The surface covered by the binder consisted mainly of β-strands and their adjoining loops, rich in nonpolar side chains, on a 4'-phosphopantetheinyl transferase domain-containing protein from an unclassified Acidovorax. The binder was an 86-residue minibinder with three helices. All structures and changes in binding described here were computational predictions, not experimental observations.

Target sequence: MIALADPCGVMHLGVDIEQQRSDLDADVMLGVVCTAQERDSVRRAPDVLSAFYQRWVGKEAVLKAIGIGVAEHLCSIDISPQADGRLAIASEVPEWNGFQAMALPAPPGYAAALAWRTKEST

Starting binder sequence: NSSDSIRVFSPEEIDPNMDPEQLKFQRKLQEKIGERLSEIAEKMKKENPGAGSTPNEVAALLSSDEFFKLMAEIAKEVLAELEAEQ

A model of the two together, with the target as the first chain:
């Protein structure tokens, strides 16, 4: 069995795409989804809605790649978008540092992200 | 039950409440990623007959800037294809 024979399974691939909804209570959603550091970054962004959803889809993609439930762990991951499209991940869970993530192009009004495992869990 | 072993995560973990457009994008992306990675695996076999993939070789590939750019390219292709179908 070769590690690349089933590449999606080997990579622990996670994908998320979300419609950017402006009718949500922003303060509540920031509190549920974002770390304190992320809330500061989102509130300073030129497009607050887009900045919020970029973090949300990034976290969802990572959690799907890990294969666990999503809502309880959203604030356990910190997403820092990079100029090259990478989404830098920081987490107190050491196993989650073996993942990479990136922002994806998406249809107008949507945000999307991809995450995959780069290292075996130890 | 060794939790340090390889776990296979499949498309069946896709959210069943996802709207049809999200689901279509996600499935097509995973399909193209799978196709491109299968091509890479075949090329590696031809260039190194008898060589197997090791955890370090796989990790190096998946961490590389080239792989990152490939994922971005695939995503752009999927999006362009979906827009052309509308």
């Amino acid at each position: 069995m070769i590690a690349l024979a089933d590449p999606c399974g080997v990579m622990h691939l996670g994908v998320d795409i979300e419609q950017q909804r402006s009718d949500l209570d922003a303060d509540v959603m920031l509190g549920v989804v974002c770390t304190a550091q992320e809330r500061d970054s989102v509130r300073r962004a030129p497009d607050v809605l887009s900045a919020f959803y970029q973090r949300w889809v990034g976290k969802e993609a990572v959690l799907k790649a890990i294969g666990i439930g999503v809502a309880e762990h959203l604030c356990s991951i910190d997403i820092s978008p990079q100029a090259d499209g990478r989404l830098a991940i920081a987490s107190e869970v050491p196993e989650w540092n073996g993942f990479q993530a990136m922002a994806l192009p998406a249809p107008p009004g949507y945000a999307a992200a991809l995450a995959w495992r780069t290292k075996e869990s130890t | 039950n060794s939790s340090d072993s390889i776990r296979v995560f499949s498309p069946e973990e896709i959210d069943p409440n996802m709207d049809p457009e999200q689901l279509k994008f996600q499935r097509k992306l995973q399909e193209k990623i799978g196709e491109r990675l299968s091509e890479i695996a075949e090329k590696m076999k031809k260039e190194n007959p008898g060589a197997g993939s090791t955890p370090n070789e796989v990790a190096a590939l998946l961490s590389s800037d080239e792989f990152f750019k490939l994922m971005a390219e695939i995503a752009k292709e999927v999006l362009a294809e979906l827009e052309a179908e509308q």

Initially, the binder's first helix lay along the target strand bearing Leu13, Val15 and Ile17, while its third ran from target Arg86 and Trp116 to the loop around Pro105. In each round, substitutions were made in the template, the best design so far, and judged against it.

Round 1 introduced L61E, and the predicted effect was strongly negative. Binder Leu61, in the second helix, had rested against target Leu4, whereas the variant could not be placed reliably on the target. A carboxylate was presumably a poor partner for that hydrocarbon side chain.

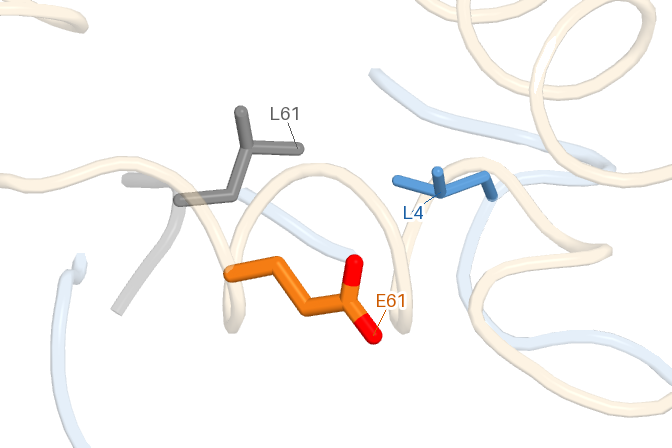
L61E overlaid on the earlier pose beside target Leu4, with the old side chain in gray, the new in orange and the target in blue. Here and below, any dashes link polar atoms that lie close in one sampled model; the description keeps to bonds found in a majority of the models.

In round 2, L62N had a negative predicted effect. Binder Leu62, in the loop before the third helix, had contacted target Met11 and Thr118 and hydrogen-bonded through its backbone to target Trp116. No dependable binding mode emerged with asparagine, which probably offered too little nonpolar surface.

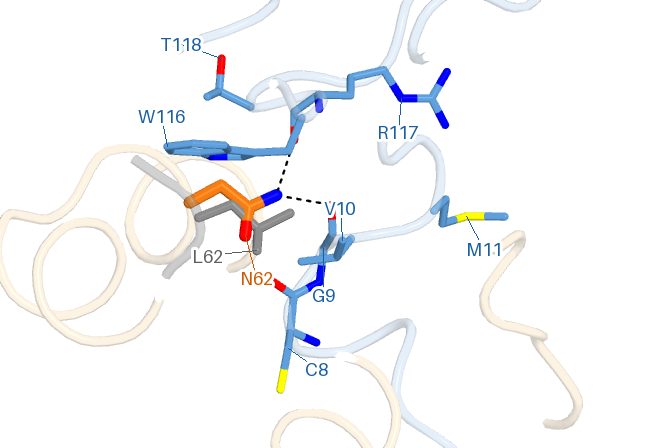
L62N near target Met11, Trp116 and Thr118.

The predicted effect of L29E in round 3 was also negative. Binder Leu29, in the first helix, had covered target Val15, and the variant's placement was uncertain. Burying a charge against valine would mean shedding water without gaining a polar partner, a plausible cause.

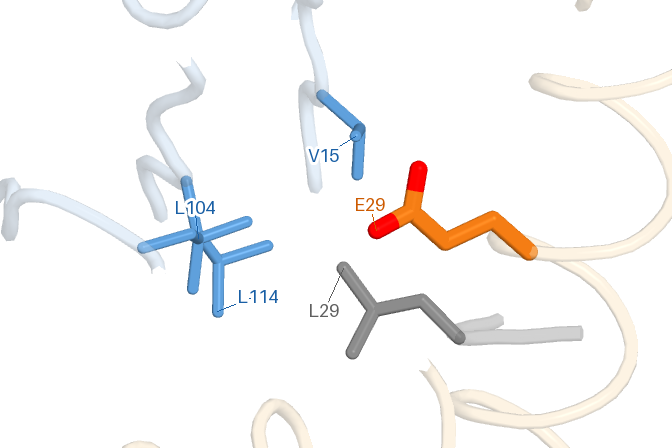
L29E with target Val15, Leu104 and Leu114.

Round 4 combined Q26E/I33N/M44Q, with a large negative effect on predicted binding. In the binder's first helix, Gln26 had hydrogen-bonded to the backbone of target Val15, Ile33 had lain against target Leu13 and Leu114, and Met44 had no steady partner. No reliable complex was obtained. Losing an amide donor or a nonpolar contact could each have mattered, but the substitutions were not separated.

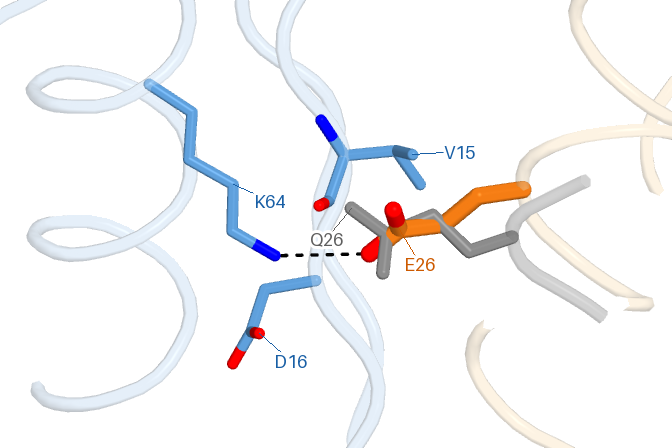
Q26E near target Val15, Asp16 and Lys64.

For L62F, in round 5, the predicted effect was negative. Phenylalanine kept the contacts with target Trp116 and Thr118 but lost Met11. The binder shifted, its Phe68 reaching target Trp116 while its Leu29 and Leu37 left target Val15 and Met11. Together with L62N, this suggested that both leucine's shape and its hydrophobicity suited the site.

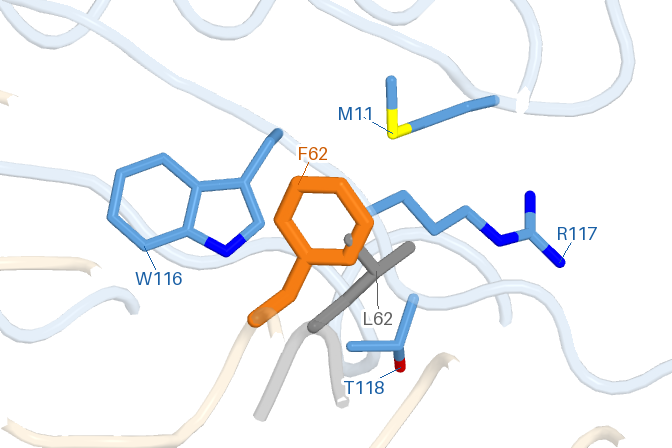
L62F among target Met11, Trp116 and Thr118.

Round 6 tested S64D, whose predicted effect was strongly positive. Binder Ser64, early in the third helix, had made no lasting contact. Aspartate hydrogen-bonded to target Trp116 and the backbone of Lys119, and lay against Thr118 and Lys119. A short carboxylate accepts hydrogen bonds well, and it probably anchored this end of the helix. As the binder moved, its Asp19 met target Tyr110 and its Glu21 met target Pro107 and Tyr110, although its Leu62 lost the bond to target Trp116 and its Ile33 drew away from target Leu114. This variant became the template.

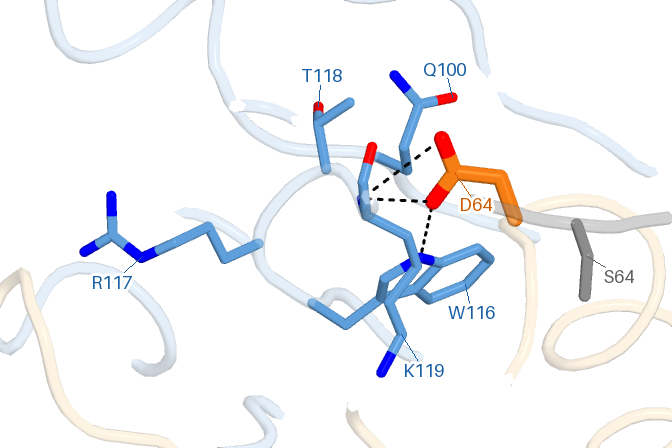
S64D with target Trp116, Thr118 and Lys119.

R7L/I33W/A75V followed in round 7 and gave a strongly negative predicted effect. Binder Arg7, in the N-terminal loop, had formed backbone hydrogen bonds with target Met11 and Leu13. Binder Ile33 had only grazed target Leu13 and Leu114, and binder Ala75 had sat against target Leu104 and Pro105. The variant had no well-defined placement. Crowding by tryptophan or valine was possible, though no single substitution could be blamed.

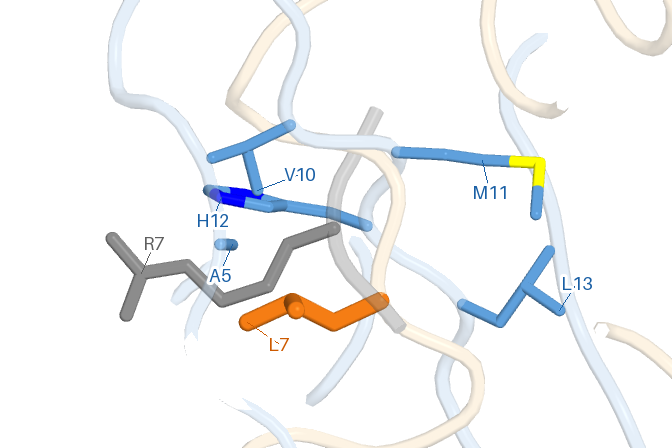
R7L overlaid on the earlier pose, near target Met11, His12 and Leu13.

In round 8, the predicted effect of D4W was neutral. Neither residue at this N-terminal loop position engaged the target steadily, so the large ring apparently had nothing to contribute. A shift gave binder Leu62 a backbone hydrogen bond to target Lys119, but the template was unchanged.

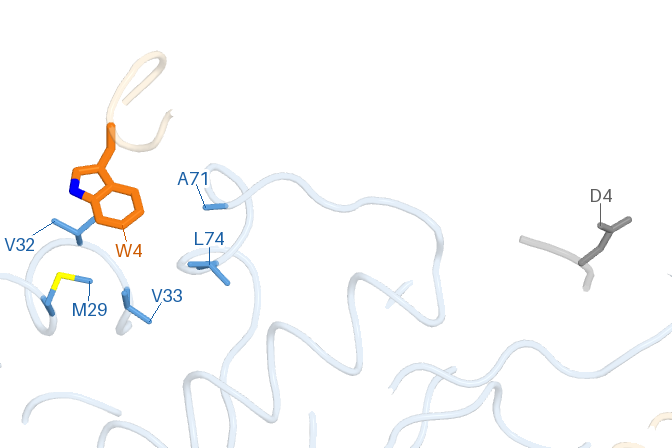
D4W, with the old binder overlaid on the new pose, near target Met29, Val32 and Val33.

Round 9 brought S5T/E21L/A72M, and the predicted effect was positive. Binder Ser5 had brushed target Val10, while threonine had no steady contact. In the first helix, Leu21 kept the glutamate's partners, target Pro107 and Tyr110, whose rings should suit a nonpolar neighbour. In the third, Ala72 had scarcely reached target Met102, whereas methionine lay against both Met102 and Pro105. Better nonpolar coverage was a reasonable explanation, although this round could not apportion the credit. The binder shifted, and all three substitutions entered the template.

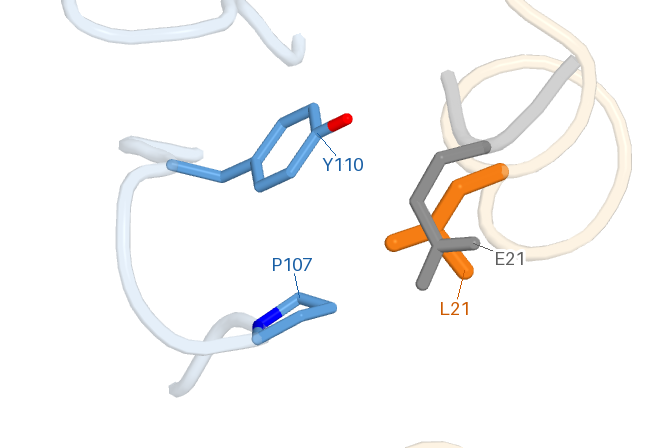
E21L beside target Pro107 and Tyr110.

A60L, in round 10, was neutral in its predicted effect. Binder Ala60, in the second helix, had lightly touched target Lys119. Leucine instead reached target Gly9 and Met11, and binder Ile6 gained target Leu13. The contacts did not explain the lack of benefit, and the substitution was not kept.

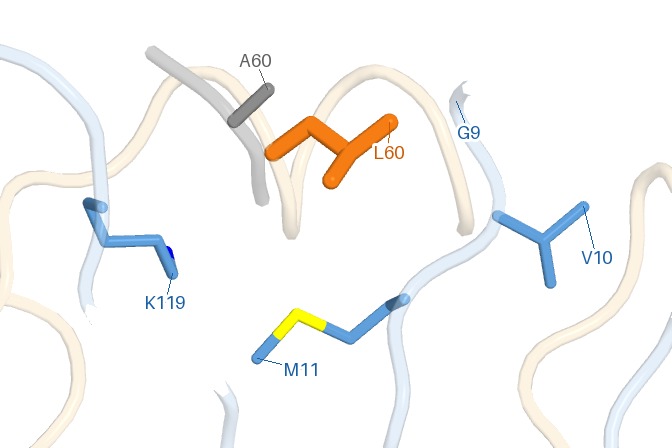
A60L with target Gly9, Met11 and Lys119.

With F25T/L29M/D64E in round 11, the predicted effect was strongly negative. Binder Phe25 had spanned target Ile17, Leu104 and Ala112, but threonine retained only Ile17. Binder Met29 merely skimmed target Val15 and Leu104, where leucine had rested firmly on Val15. Binder Glu64 kept the aspartate's contact with target Gln100 but lost Trp116, Thr118 and Lys119, and binder Ala59 and Phe67 also left target Lys119. Both the smaller side chain at 25 and the longer acid at 64 may have contributed.

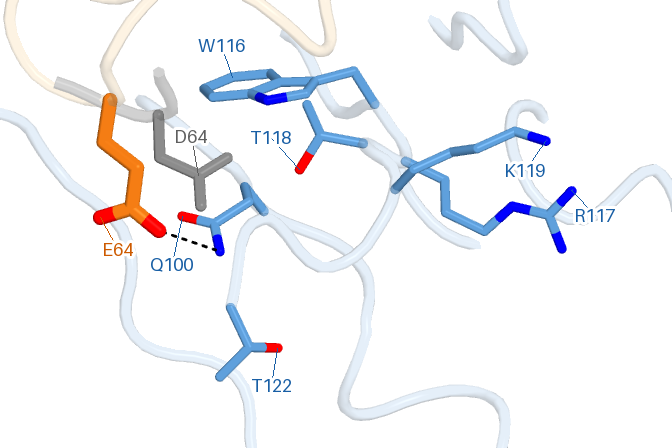
D64E near target Gln100, Trp116, Thr118 and Lys119.

Round 12, F9P/D19Q/D64P, produced a large negative predicted effect. In the binder's N-terminal loop, Pro9 lost the phenylalanine's faint contact with target Leu13, while Gln19 preserved the hydrogen bond to target Tyr110 and added one to target Gln19. Binder Pro64 only brushed target Arg86, and the contacts of binder Ala59 and Phe67 with target Lys119 disappeared again. Proline's side chain cannot accept the aspartate's hydrogen bonds, making it a likely, though unisolated, cause.

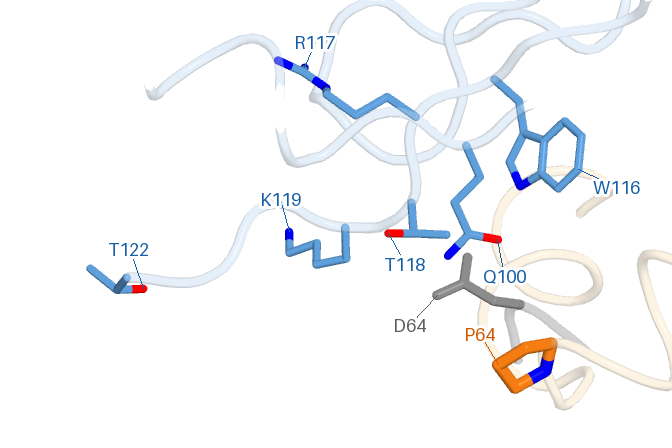
D64P near target Gln100, Trp116, Thr118 and Lys119.

The reversion T5S in round 13 had a neutral predicted effect. The binder shifted, but neither residue held a steady contact. This implied that the gain in round 9 came from E21L, A72M or both. Thr5 remained in the template.

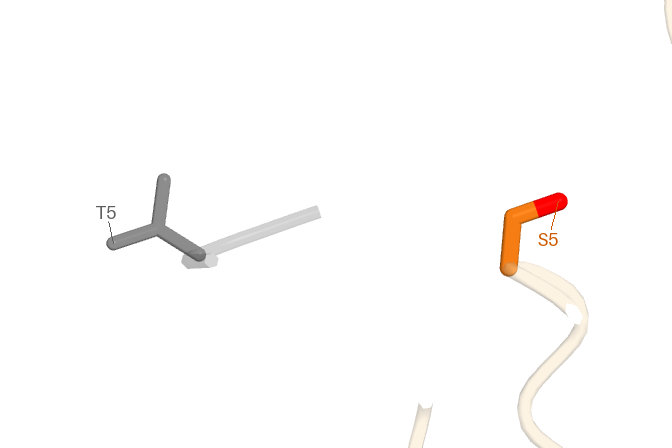
T5S, with the old binder overlaid on the new pose and no target residue close enough to draw.

Round 14 applied T5S/L21E/L79E, for which the predicted effect was negative. Binder Ser5 grazed target His12, and binder Glu21 still met target Pro107 and Tyr110. In the third helix, Leu79 had covered target Pro105, Ala106 and Pro107, but glutamate lost Pro107; binder Phe25 also left target Leu104. Since T5S alone was neutral, the cost probably came from placing one or both acids beside this nonpolar loop.

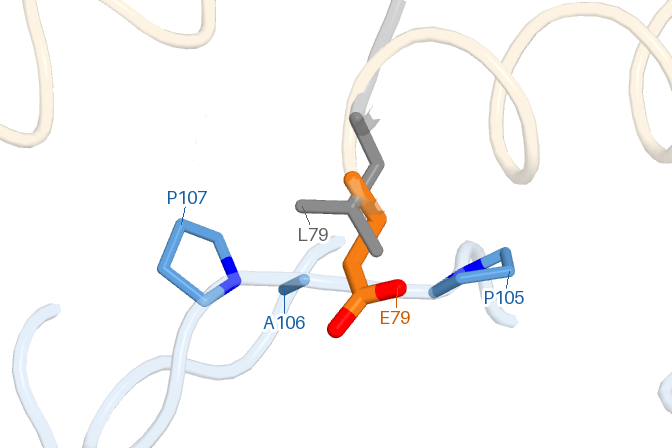
L79E beside target Pro105, Ala106 and Pro107.

In round 15, A75L had a strongly negative predicted effect. Binder Ala75 had fitted against target Leu104 and Pro105, and with leucine no credible complex was found. The helix probably approached too closely to admit a larger side chain, a reading consistent with A75V in round 7.

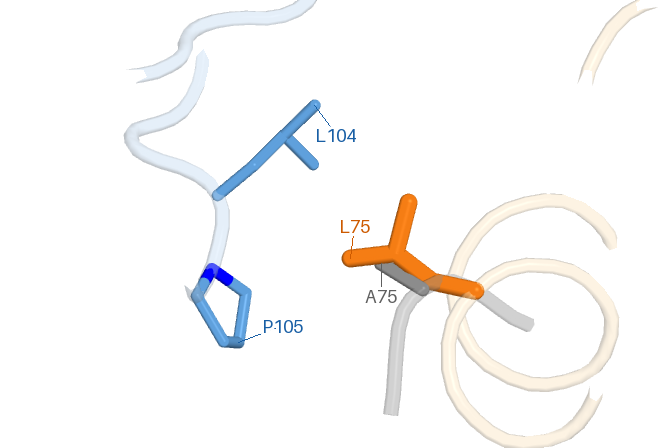
A75L facing target Leu104 and Pro105.

The predicted effect of D19T/L29Y/N56T in round 16 was strongly negative. Binder Thr19 lost the aspartate's hydrogen bond to target Tyr110, and binder Thr56, in the second helix, lost the asparagine's bond to the backbone of target Gly9. Binder Tyr29 extended beyond target Val15 to Leu104 and Leu114, yet in the shifted complex binder Asp64 bonded to target Gln100 instead of Trp116. The added nonpolar contact apparently did not offset the disturbed hydrogen bonds.

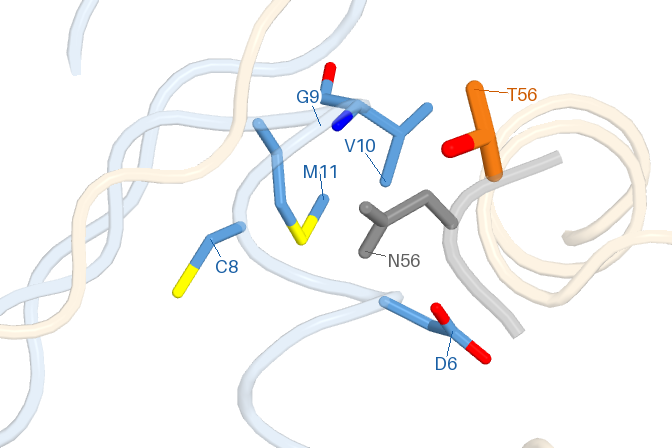
N56T near target Asp6, Gly9 and Val10.

Round 17 introduced F25K/F67L/F68R, and the predicted effect was large and negative. Binder Phe25 had covered target Ile17, Leu104 and Ala112. In the third helix, Phe67 had met target Leu13, Trp116 and Lys119, and Phe68 had met target Asp84, Gly85, Arg86, Met102 and Trp116. The variant could not be positioned with confidence, presumably because it removed broad aromatic surfaces and brought charges to largely nonpolar sites.

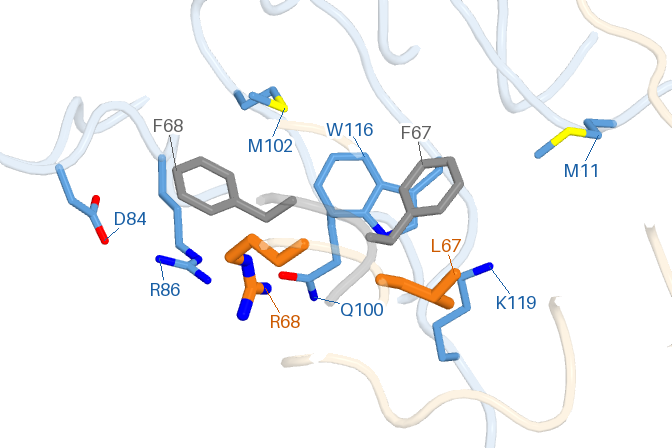
F67L and F68R overlaid on the earlier pose, near target Arg86, Met102 and Trp116.

The best design overall was the round 9 template, carrying S5T/E21L/S64D/A72M. Its modelled interface was well defined, and its predicted binding was much better than that of the starting design.

Final binder sequence: NSSDTIRVFSPEEIDPNMDPLQLKFQRKLQEKIGERLSEIAEKMKKENPGAGSTPNEVAALLSDDEFFKLMMEIAKEVLAELEAEQ

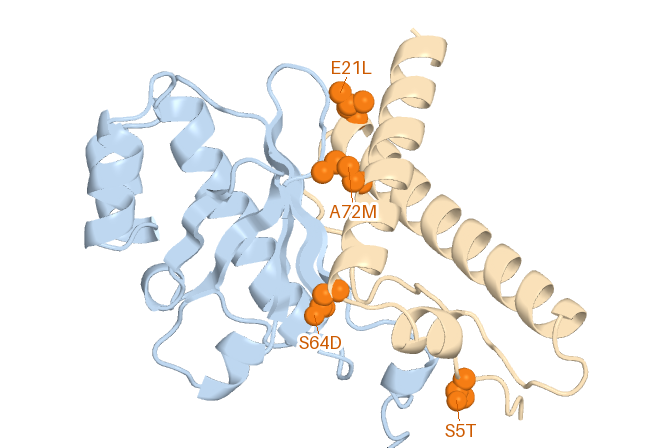
The final complex, with the target in pale blue, the binder in pale orange and side chains differing from the start as orange spheres.

Overall, the predictions favored a nonpolar face secured by precisely placed polar groups. The clearest gain came from binder Asp64, hydrogen-bonded to target Trp116 and the Lys119 backbone. The best design also bonded its Asp19 to target Tyr110, its Gln22 and Asn56 to the backbone of target Ile17 and Gly9, and its Asp65 to target Arg86 by a salt bridge. Binder Phe25, Phe67 and Phe68 covered the strands and Leu29 covered target Val15, while Leu21, Met72 and Leu79 lined the target's Met102 to Tyr110 segment, although several of these preferences rested on combined substitutions. Binder position 75 favored a small alanine, and positions 61 and 62 favored leucine when tested in the starting design. The predictions argued against charges on the nonpolar face, added bulk at 62 or 75, and replacing Asp64, while substitutions at binder positions 4, 5 and 60 offered no benefit on their own.